The target is a bacterial EthD domain-containing protein.

Target sequence: MIKLVVVYGHPKNTEDFEKYYMETHLHLARKISCERLETCKFIGTPDGKKATNYRMAELYFGTLEDLQTAMASEEGQAAVQDIPNFATGGVEVSIAEIS

Starting binder: NLILKQIKFILNSEETSEKAKKKIIKQGMKTLEKFLKEGKISKKGESYEESLKTIEEAIKIYEKSGLDVKKLKKAFEKWKKSQ

Folding the sequences together gives this model.
Amino acid sequence: MIKLVVVYGHPKNTEDFEKYYMETHLHLARKISCERLETCKFIGTPDGKKATNYRMAELYFGTLEDLQTAMASEEGQAAVQDIPNFATGGVEVSIAEIS
Amino acid sequence: NLILKQIKFILNSEETSEKAKKKIIKQGMKTLEKFLKEGKISKKGESYEESLKTIEEAIKIYEKSGLDVKKLKKAFEKWKKSQ
């Protein structure tokens, strides 16, 4: 299986990020054809400090071709083009193979 | 720019057949054309000049890949005039 991993840095305003993310961006992301979509918010480190990053999304695909098809789709492109509207702390996108 | 990175990722994949690559990038091209026509190419988060450069480079890559870019070019010219 293959994952698309999207990691967000800490935004300028967490309230603004959460409102847009939950009310707008996730609705776009849920339209993407994938096996599974998980989202999370980093809540800290074991020593009680602030985590390096703010949020992560993981999209699961059966094959690399499935991921590539999703990235080229209307749903995939719409979701990607929406990221600058809320990701004021930046974003990193990675492709990972599950082993 | 994520659009160009996505196109190059698909084209450079050794695990995806050439037939599958062409089909997938053609879908991506049709999506870009639709977004240009509908005014959905956002300028929030990148400048107009960056969008111009990105779309011009995407057109070159699609054409080099053997795709018919005539409709995409037409949509791009209209999008430029609407700004």

All structures and binding outcomes here are computed predictions, untested by experiment.

The first mutant puts aspartate in place of Glu15, methionine in place of Gly28 and phenylalanine in place of Thr31. Originally, Glu15 touches target Leu64, the Gly28 backbone hydrogen-bonds to target Gln77, and Thr31 meets target Glu74 and Gln77. The mutant is predicted to bind more weakly than the starting design. No reliable pose emerges, and no single swap can be blamed.

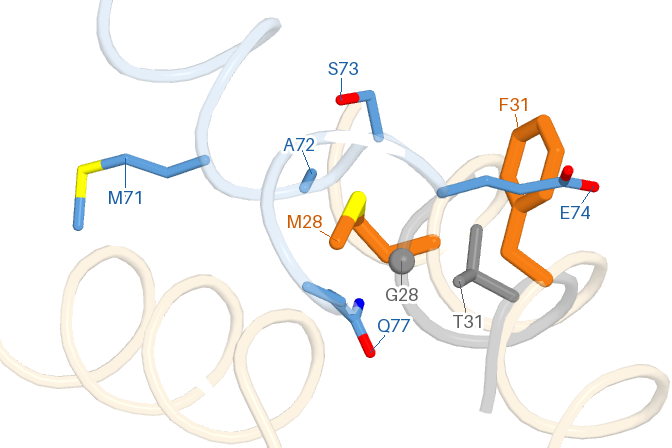
Phenylalanine in place of Thr31 and methionine in place of Gly28, overlaid on the earlier pose near target Glu74 and Gln77, with old side chains gray, new ones orange and target residues blue. Only one of the repeated predictions is pictured each time, with dashes for its possible hydrogen bonds; the text follows the consensus of the predictions, so the two can differ.

Again from the start come valine in place of Ile10, phenylalanine in place of Gly28 and leucine in place of Lys43. Ile10, in helix 1, touches target Gln68; Gly28, in helix 2, bonds to target Gln77; loop residue Lys43 has no steady partner. This mutant is predicted to bind far more tightly and becomes the best design so far. Val10 keeps its predecessor's contact, Leu43 stays unengaged, and Phe28 lies against target Met71, Ala72 and Gln77. Binder Gln6, Ala20 and Gln27 gain contacts, while Phe9 loses target Met71. The new ring plausibly fills space that glycine leaves empty, though this mutant cannot separate the swaps.

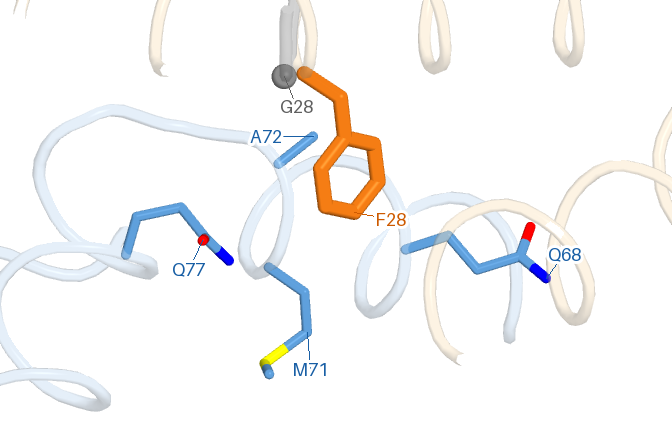
Phenylalanine in place of Gly28, beside target Met71, Ala72 and Gln77.

Next come alanine in place of Gln27, glutamate in place of Ser42 and isoleucine in place of Ala58. Gln27 rests on target Ala72, the Ser42 backbone bonds to target Gln81, and Ala58, in helix 3, lacks a steady target contact. The combination is predicted to impair binding greatly. Without a trustworthy pose, the cause remains open.

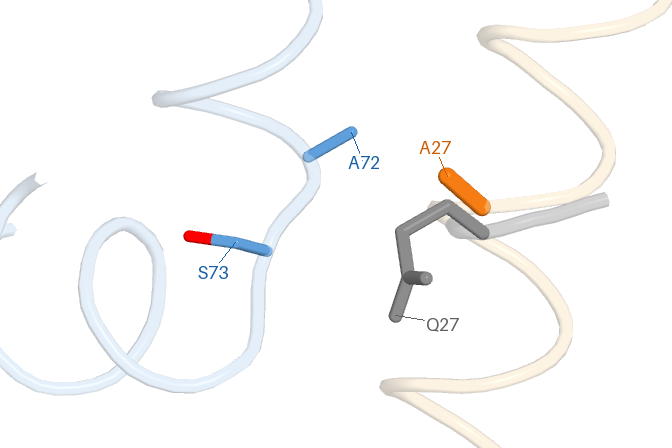
Alanine in place of Gln27, near target Ala72 and Ser73.

Isoleucine in place of Leu2 alters a helix 1 residue that touches target Val80. Predicted binding is about unchanged, and leucine stays. Isoleucine meets the same valine, suggesting that either branching pattern suits this hydrophobic spot.

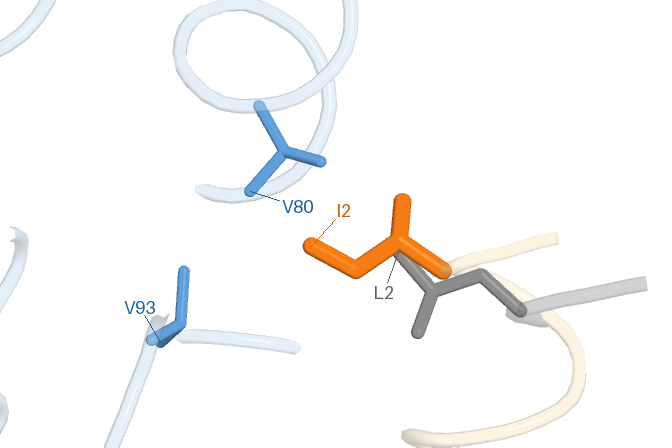
Isoleucine in place of Leu2, near target Val80 and Val93.

Another mutant has tyrosine in place of Gln6, phenylalanine in place of Lys34 and threonine in place of Ser42. Gln6 hydrogen-bonds to target Gln77, Lys34 forms a salt bridge with target Glu74, and the Ser42 backbone bonds to target Gln81. It is predicted to bind far more weakly. Its placement is uncertain; phenylalanine cannot keep the salt bridge, which may be part of the cost.

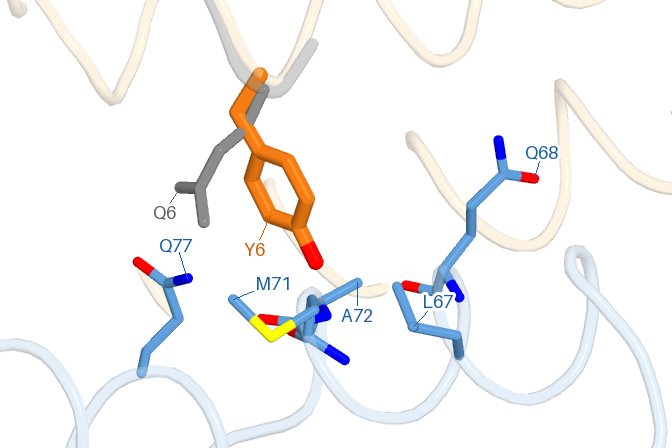
Tyrosine in place of Gln6, overlaid on the earlier pose near target Met71 and Gln77.

Phenylalanine in place of Leu2 again changes the residue facing target Val80. The swap is predicted to improve binding and is carried forward. The partner is unchanged, so the broader ring may simply cover it better.

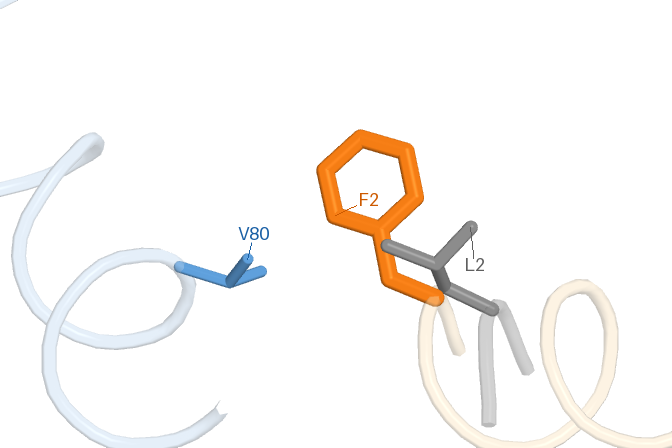
Phenylalanine in place of Leu2, beside target Val80.

Isoleucine in place of Phe28 changes the side chain lying on target Met71, Ala72 and Gln77. Predicted binding is much weaker. Ile28 retains only target Ala72, although binder Gln6 gains a bond to the backbone of target Met71. A shorter, branched side chain apparently cannot span this patch.

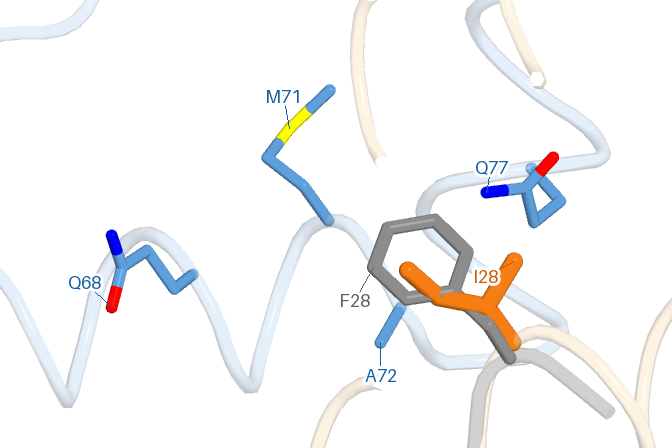
Isoleucine in place of Phe28, with target Met71, Ala72 and Gln77.

In the binder's first loop, isoleucine goes in place of Thr16, which hydrogen-bonds to target Gln68. The mutant is predicted to bind about as well, and threonine is kept. Ile16 touches target Leu64 instead, and binder Phe2 reaches target Val93, so added hydrophobic contact may offset the lost bond.

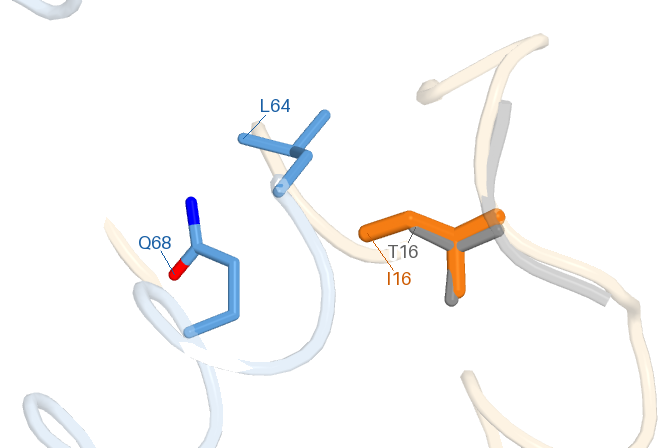
Isoleucine in place of Thr16, near target Leu64 and Gln68.

Now take leucine in place of Phe2, isoleucine in place of Val10 and glycine in place of Phe28. The outgoing residues touch, respectively, target Val80, Gln68 and the patch around Ala72. These reversions are predicted to impair binding severely. Leu2 and Ile10 keep those partners, but Gly28 offers only a backbone bond to target Gln77. Binder Gln6, Gln27 and Lys40 lose contacts, while Phe9 regains target Met71. Given the earlier single swaps, both missing rings probably matter.

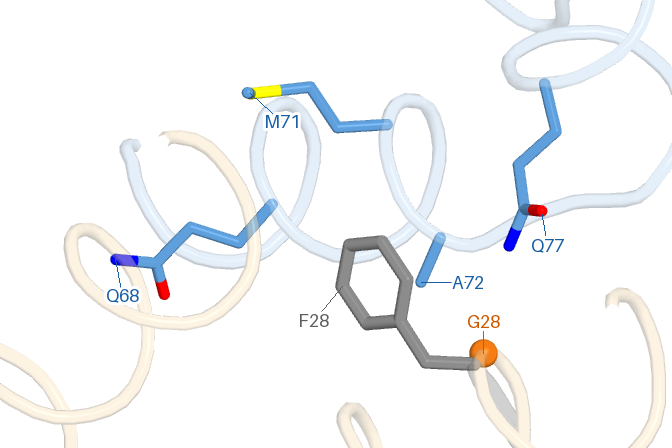
Glycine in place of Phe28, with target Met71, Ala72 and Gln77.

Valine in place of Phe28 is a lone swap opposite target Met71, Ala72 and Gln77. This mutant is predicted to bind far more weakly. It yields no dependable pose, but valine, like isoleucine, presumably lacks the ring's reach.

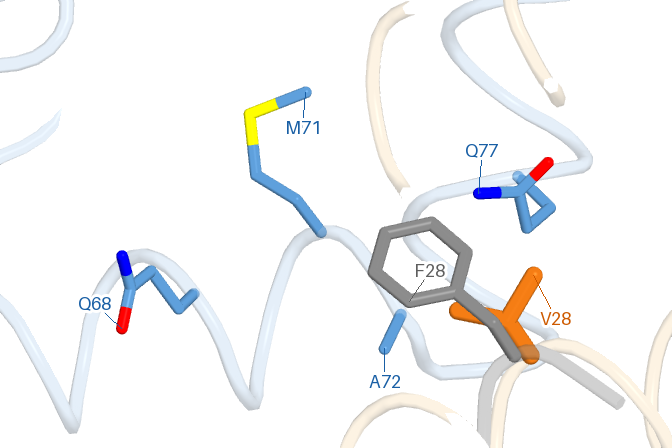
Valine in place of Phe28, near target Met71, Ala72 and Gln77.

The next mutant combines methionine in place of Gln6, proline in place of Phe9 and histidine in place of Phe28. Gln6 bonds to target Gln77, Phe9 contacts target Leu64, Gln68 and Ile95, and Phe28 covers the patch around target Ala72. Predicted binding falls sharply. Met6 touches target Met71, Pro9 only grazes target Gln68, and His28 keeps just target Ala72. Reduced packing and proline's tendency to disrupt helices could both contribute.

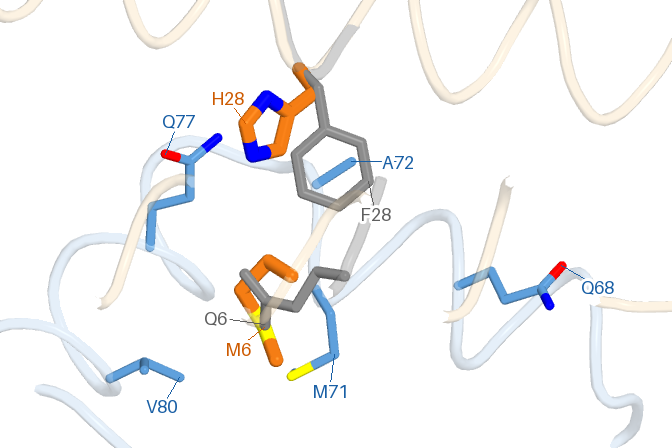
Histidine in place of Phe28 and methionine in place of Gln6, near target Met71, Ala72 and Gln77.

Tyrosine in place of Val10 enlarges a residue resting on target Gln68. It is predicted to impair binding greatly. Tyr10 keeps that contact, but binder Phe9 loses target Leu64 and Gln68, suggesting that the added bulk dislodges its neighbor.

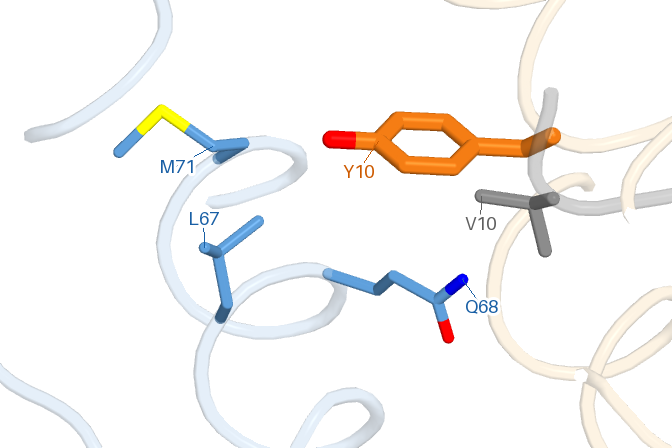
Tyrosine in place of Val10, near target Leu67, Gln68 and Met71.

In binder helix 4, tyrosine goes in place of Lys80, which has no lasting target contact. The mutant is predicted to bind much more weakly. Tyr80 has none either, yet binder Phe9 and Glu15 lose contacts around target Leu64, while binder Ile3 and Ile41 gain others. The effect seems indirect, and the contacts do not explain how it arises.

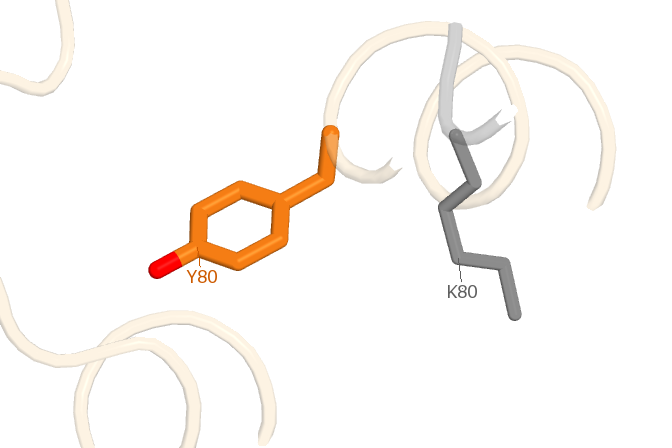
Tyrosine in place of Lys80, with the old binder overlaid on the new pose and no target residue near enough to draw.

Lysine in place of Thr16 changes the loop residue bonded to target Gln68. Far weaker binding is predicted. Lys16 merely brushes target Glu65 and Gln68, and binder Phe9 and Glu15 lose contacts. Since isoleucine is tolerated here, the likely problem is lysine's length or charge more than the missing hydrogen bond.

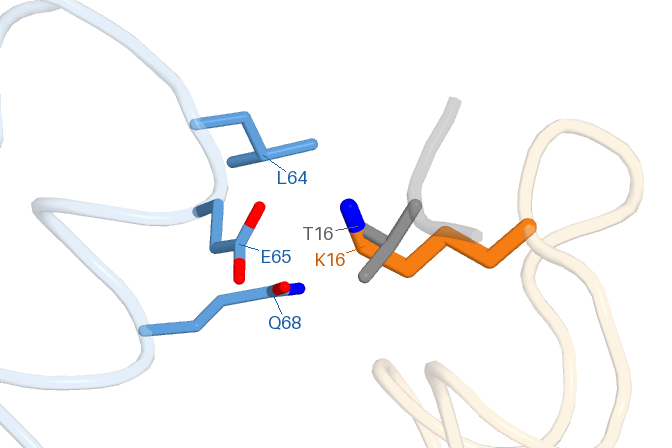
Lysine in place of Thr16, near target Leu64, Glu65 and Gln68.

Consider arginine in place of Phe2, serine in place of Ile24 and glutamate in place of Lys44. Phe2 meets target Val80, Ile24 in helix 2 meets target Gln68, and loop residue Lys44 skims target Pro84 and Asn85. Together the swaps are predicted to impair binding severely. No convincing pose results, though trading hydrophobic contacts for polar groups is a plausible cause.

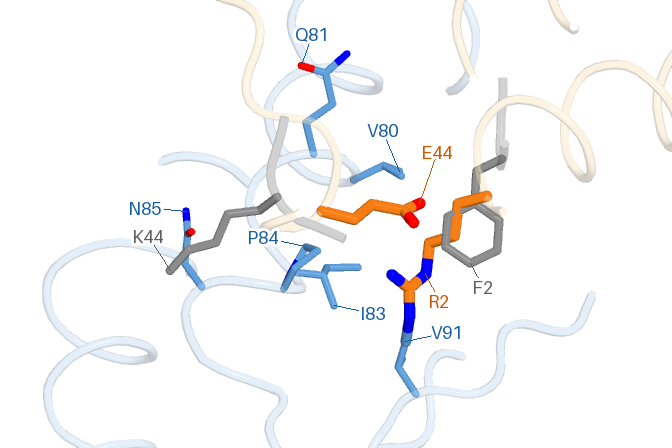
Arginine in place of Phe2 and glutamate in place of Lys44, near target Val80, Pro84 and Asn85.

Tyrosine in place of Ile3 alters a helix 1 residue in light contact with target Gln77. The mutant is predicted to bind more tightly and becomes the best design so far. Tyr3 settles against that glutamine, and binder Phe2 adds target Val93. The longer side chain probably closes a gap.

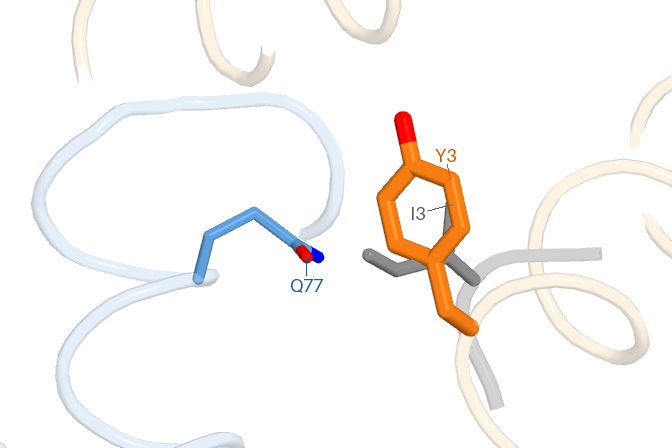
Tyrosine in place of Ile3, beside target Gln77.

Tyrosine in place of Phe35 adds a hydroxyl to a helix 2 ring lying on target Glu74, Gln77 and Ala78. The swap is predicted to impair binding greatly. Tyr35 exchanges that packing for a hydrogen bond to the backbone of target Ala78, and binder Lys44 loses target Asn85. Accommodating the hydroxyl may push the ring out of position.

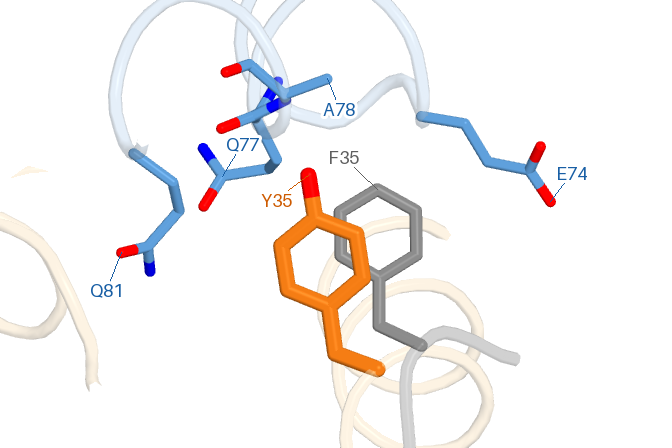
Tyrosine in place of Phe35, near target Glu74, Gln77 and Ala78.

Serine in place of Phe35 sets a small polar group opposite the same target residues. Binding is predicted to weaken, though less than with tyrosine. Ser35 makes no stable contact, and binder Ser13 loses its bond to target Gln68. An empty space may cost less here than a misplaced ring.

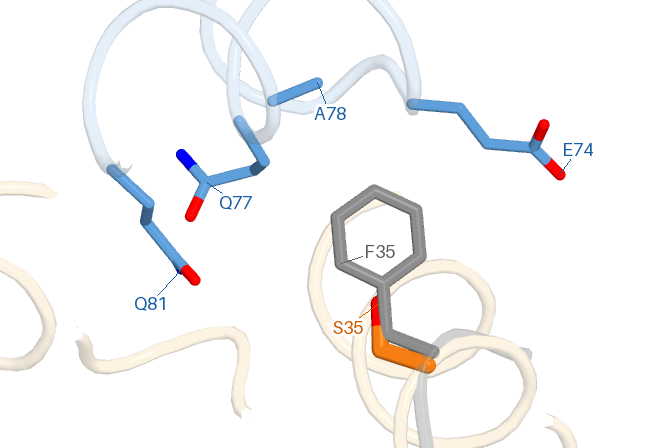
Serine in place of Phe35, near target Glu74, Gln77 and Ala78.

Another mutant carries leucine in place of Gln6, isoleucine in place of Val10 and lysine in place of Gln27. Gln6 touches target Met71 and bonds to target Gln77, while Val10 and Gln27 meet target Gln68 and Ala72, respectively. It is predicted to bind far more weakly. The new residues keep the packing, but leucine cannot make the hydrogen bond. Binder Tyr3, Phe9 and Ser13 also lose contacts, and these losses together seem to outweigh gains at binder Phe2 and Thr16.

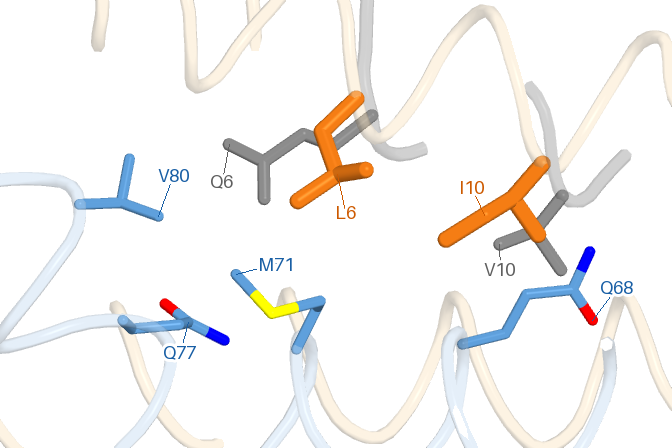
Leucine in place of Gln6 and isoleucine in place of Val10, near target Gln68, Met71 and Gln77.

The best design overall carries Phe2, Tyr3, Val10, Phe28 and Leu43, and is predicted to bind far more tightly than the start.

Final binder: NFYLKQIKFVLNSEETSEKAKKKIIKQFMKTLEKFLKEGKISLKGESYEESLKTIEEAIKIYEKSGLDVKKLKKAFEKWKKSQ

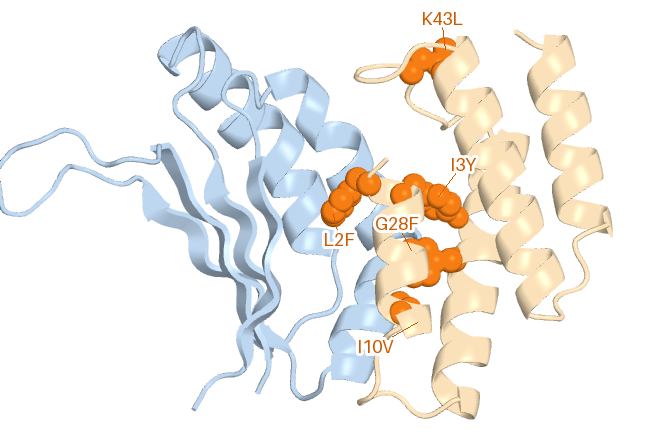
The final complex, with the target pale blue, the binder pale orange and side chains that differ from the start as orange spheres.

The predictions favor aromatic side chains along the binder's first two helices. Phenylalanine at position 28 spans target Met71, Ala72 and Gln77, and at 35 it covers target Glu74, Gln77 and Ala78. Phenylalanine at 2 suits target Val80 and Val93, while tyrosine at 3 suits target Gln77. Binder Phe9 against target Leu64, Gln68 and Ile95, Gln6 bonded to target Gln77, and Lys34 paired with target Glu74 also look worth keeping, although none is changed alone.

Modelled binding also favors a compact residue such as valine at binder position 10, and threonine or isoleucine at 16. It argues against smaller side chains at 28, tyrosine or serine at 35, tyrosine at 10 and lysine at 16. Even away from the interface, as tyrosine at binder position 80 shows, a swap can carry a large predicted cost.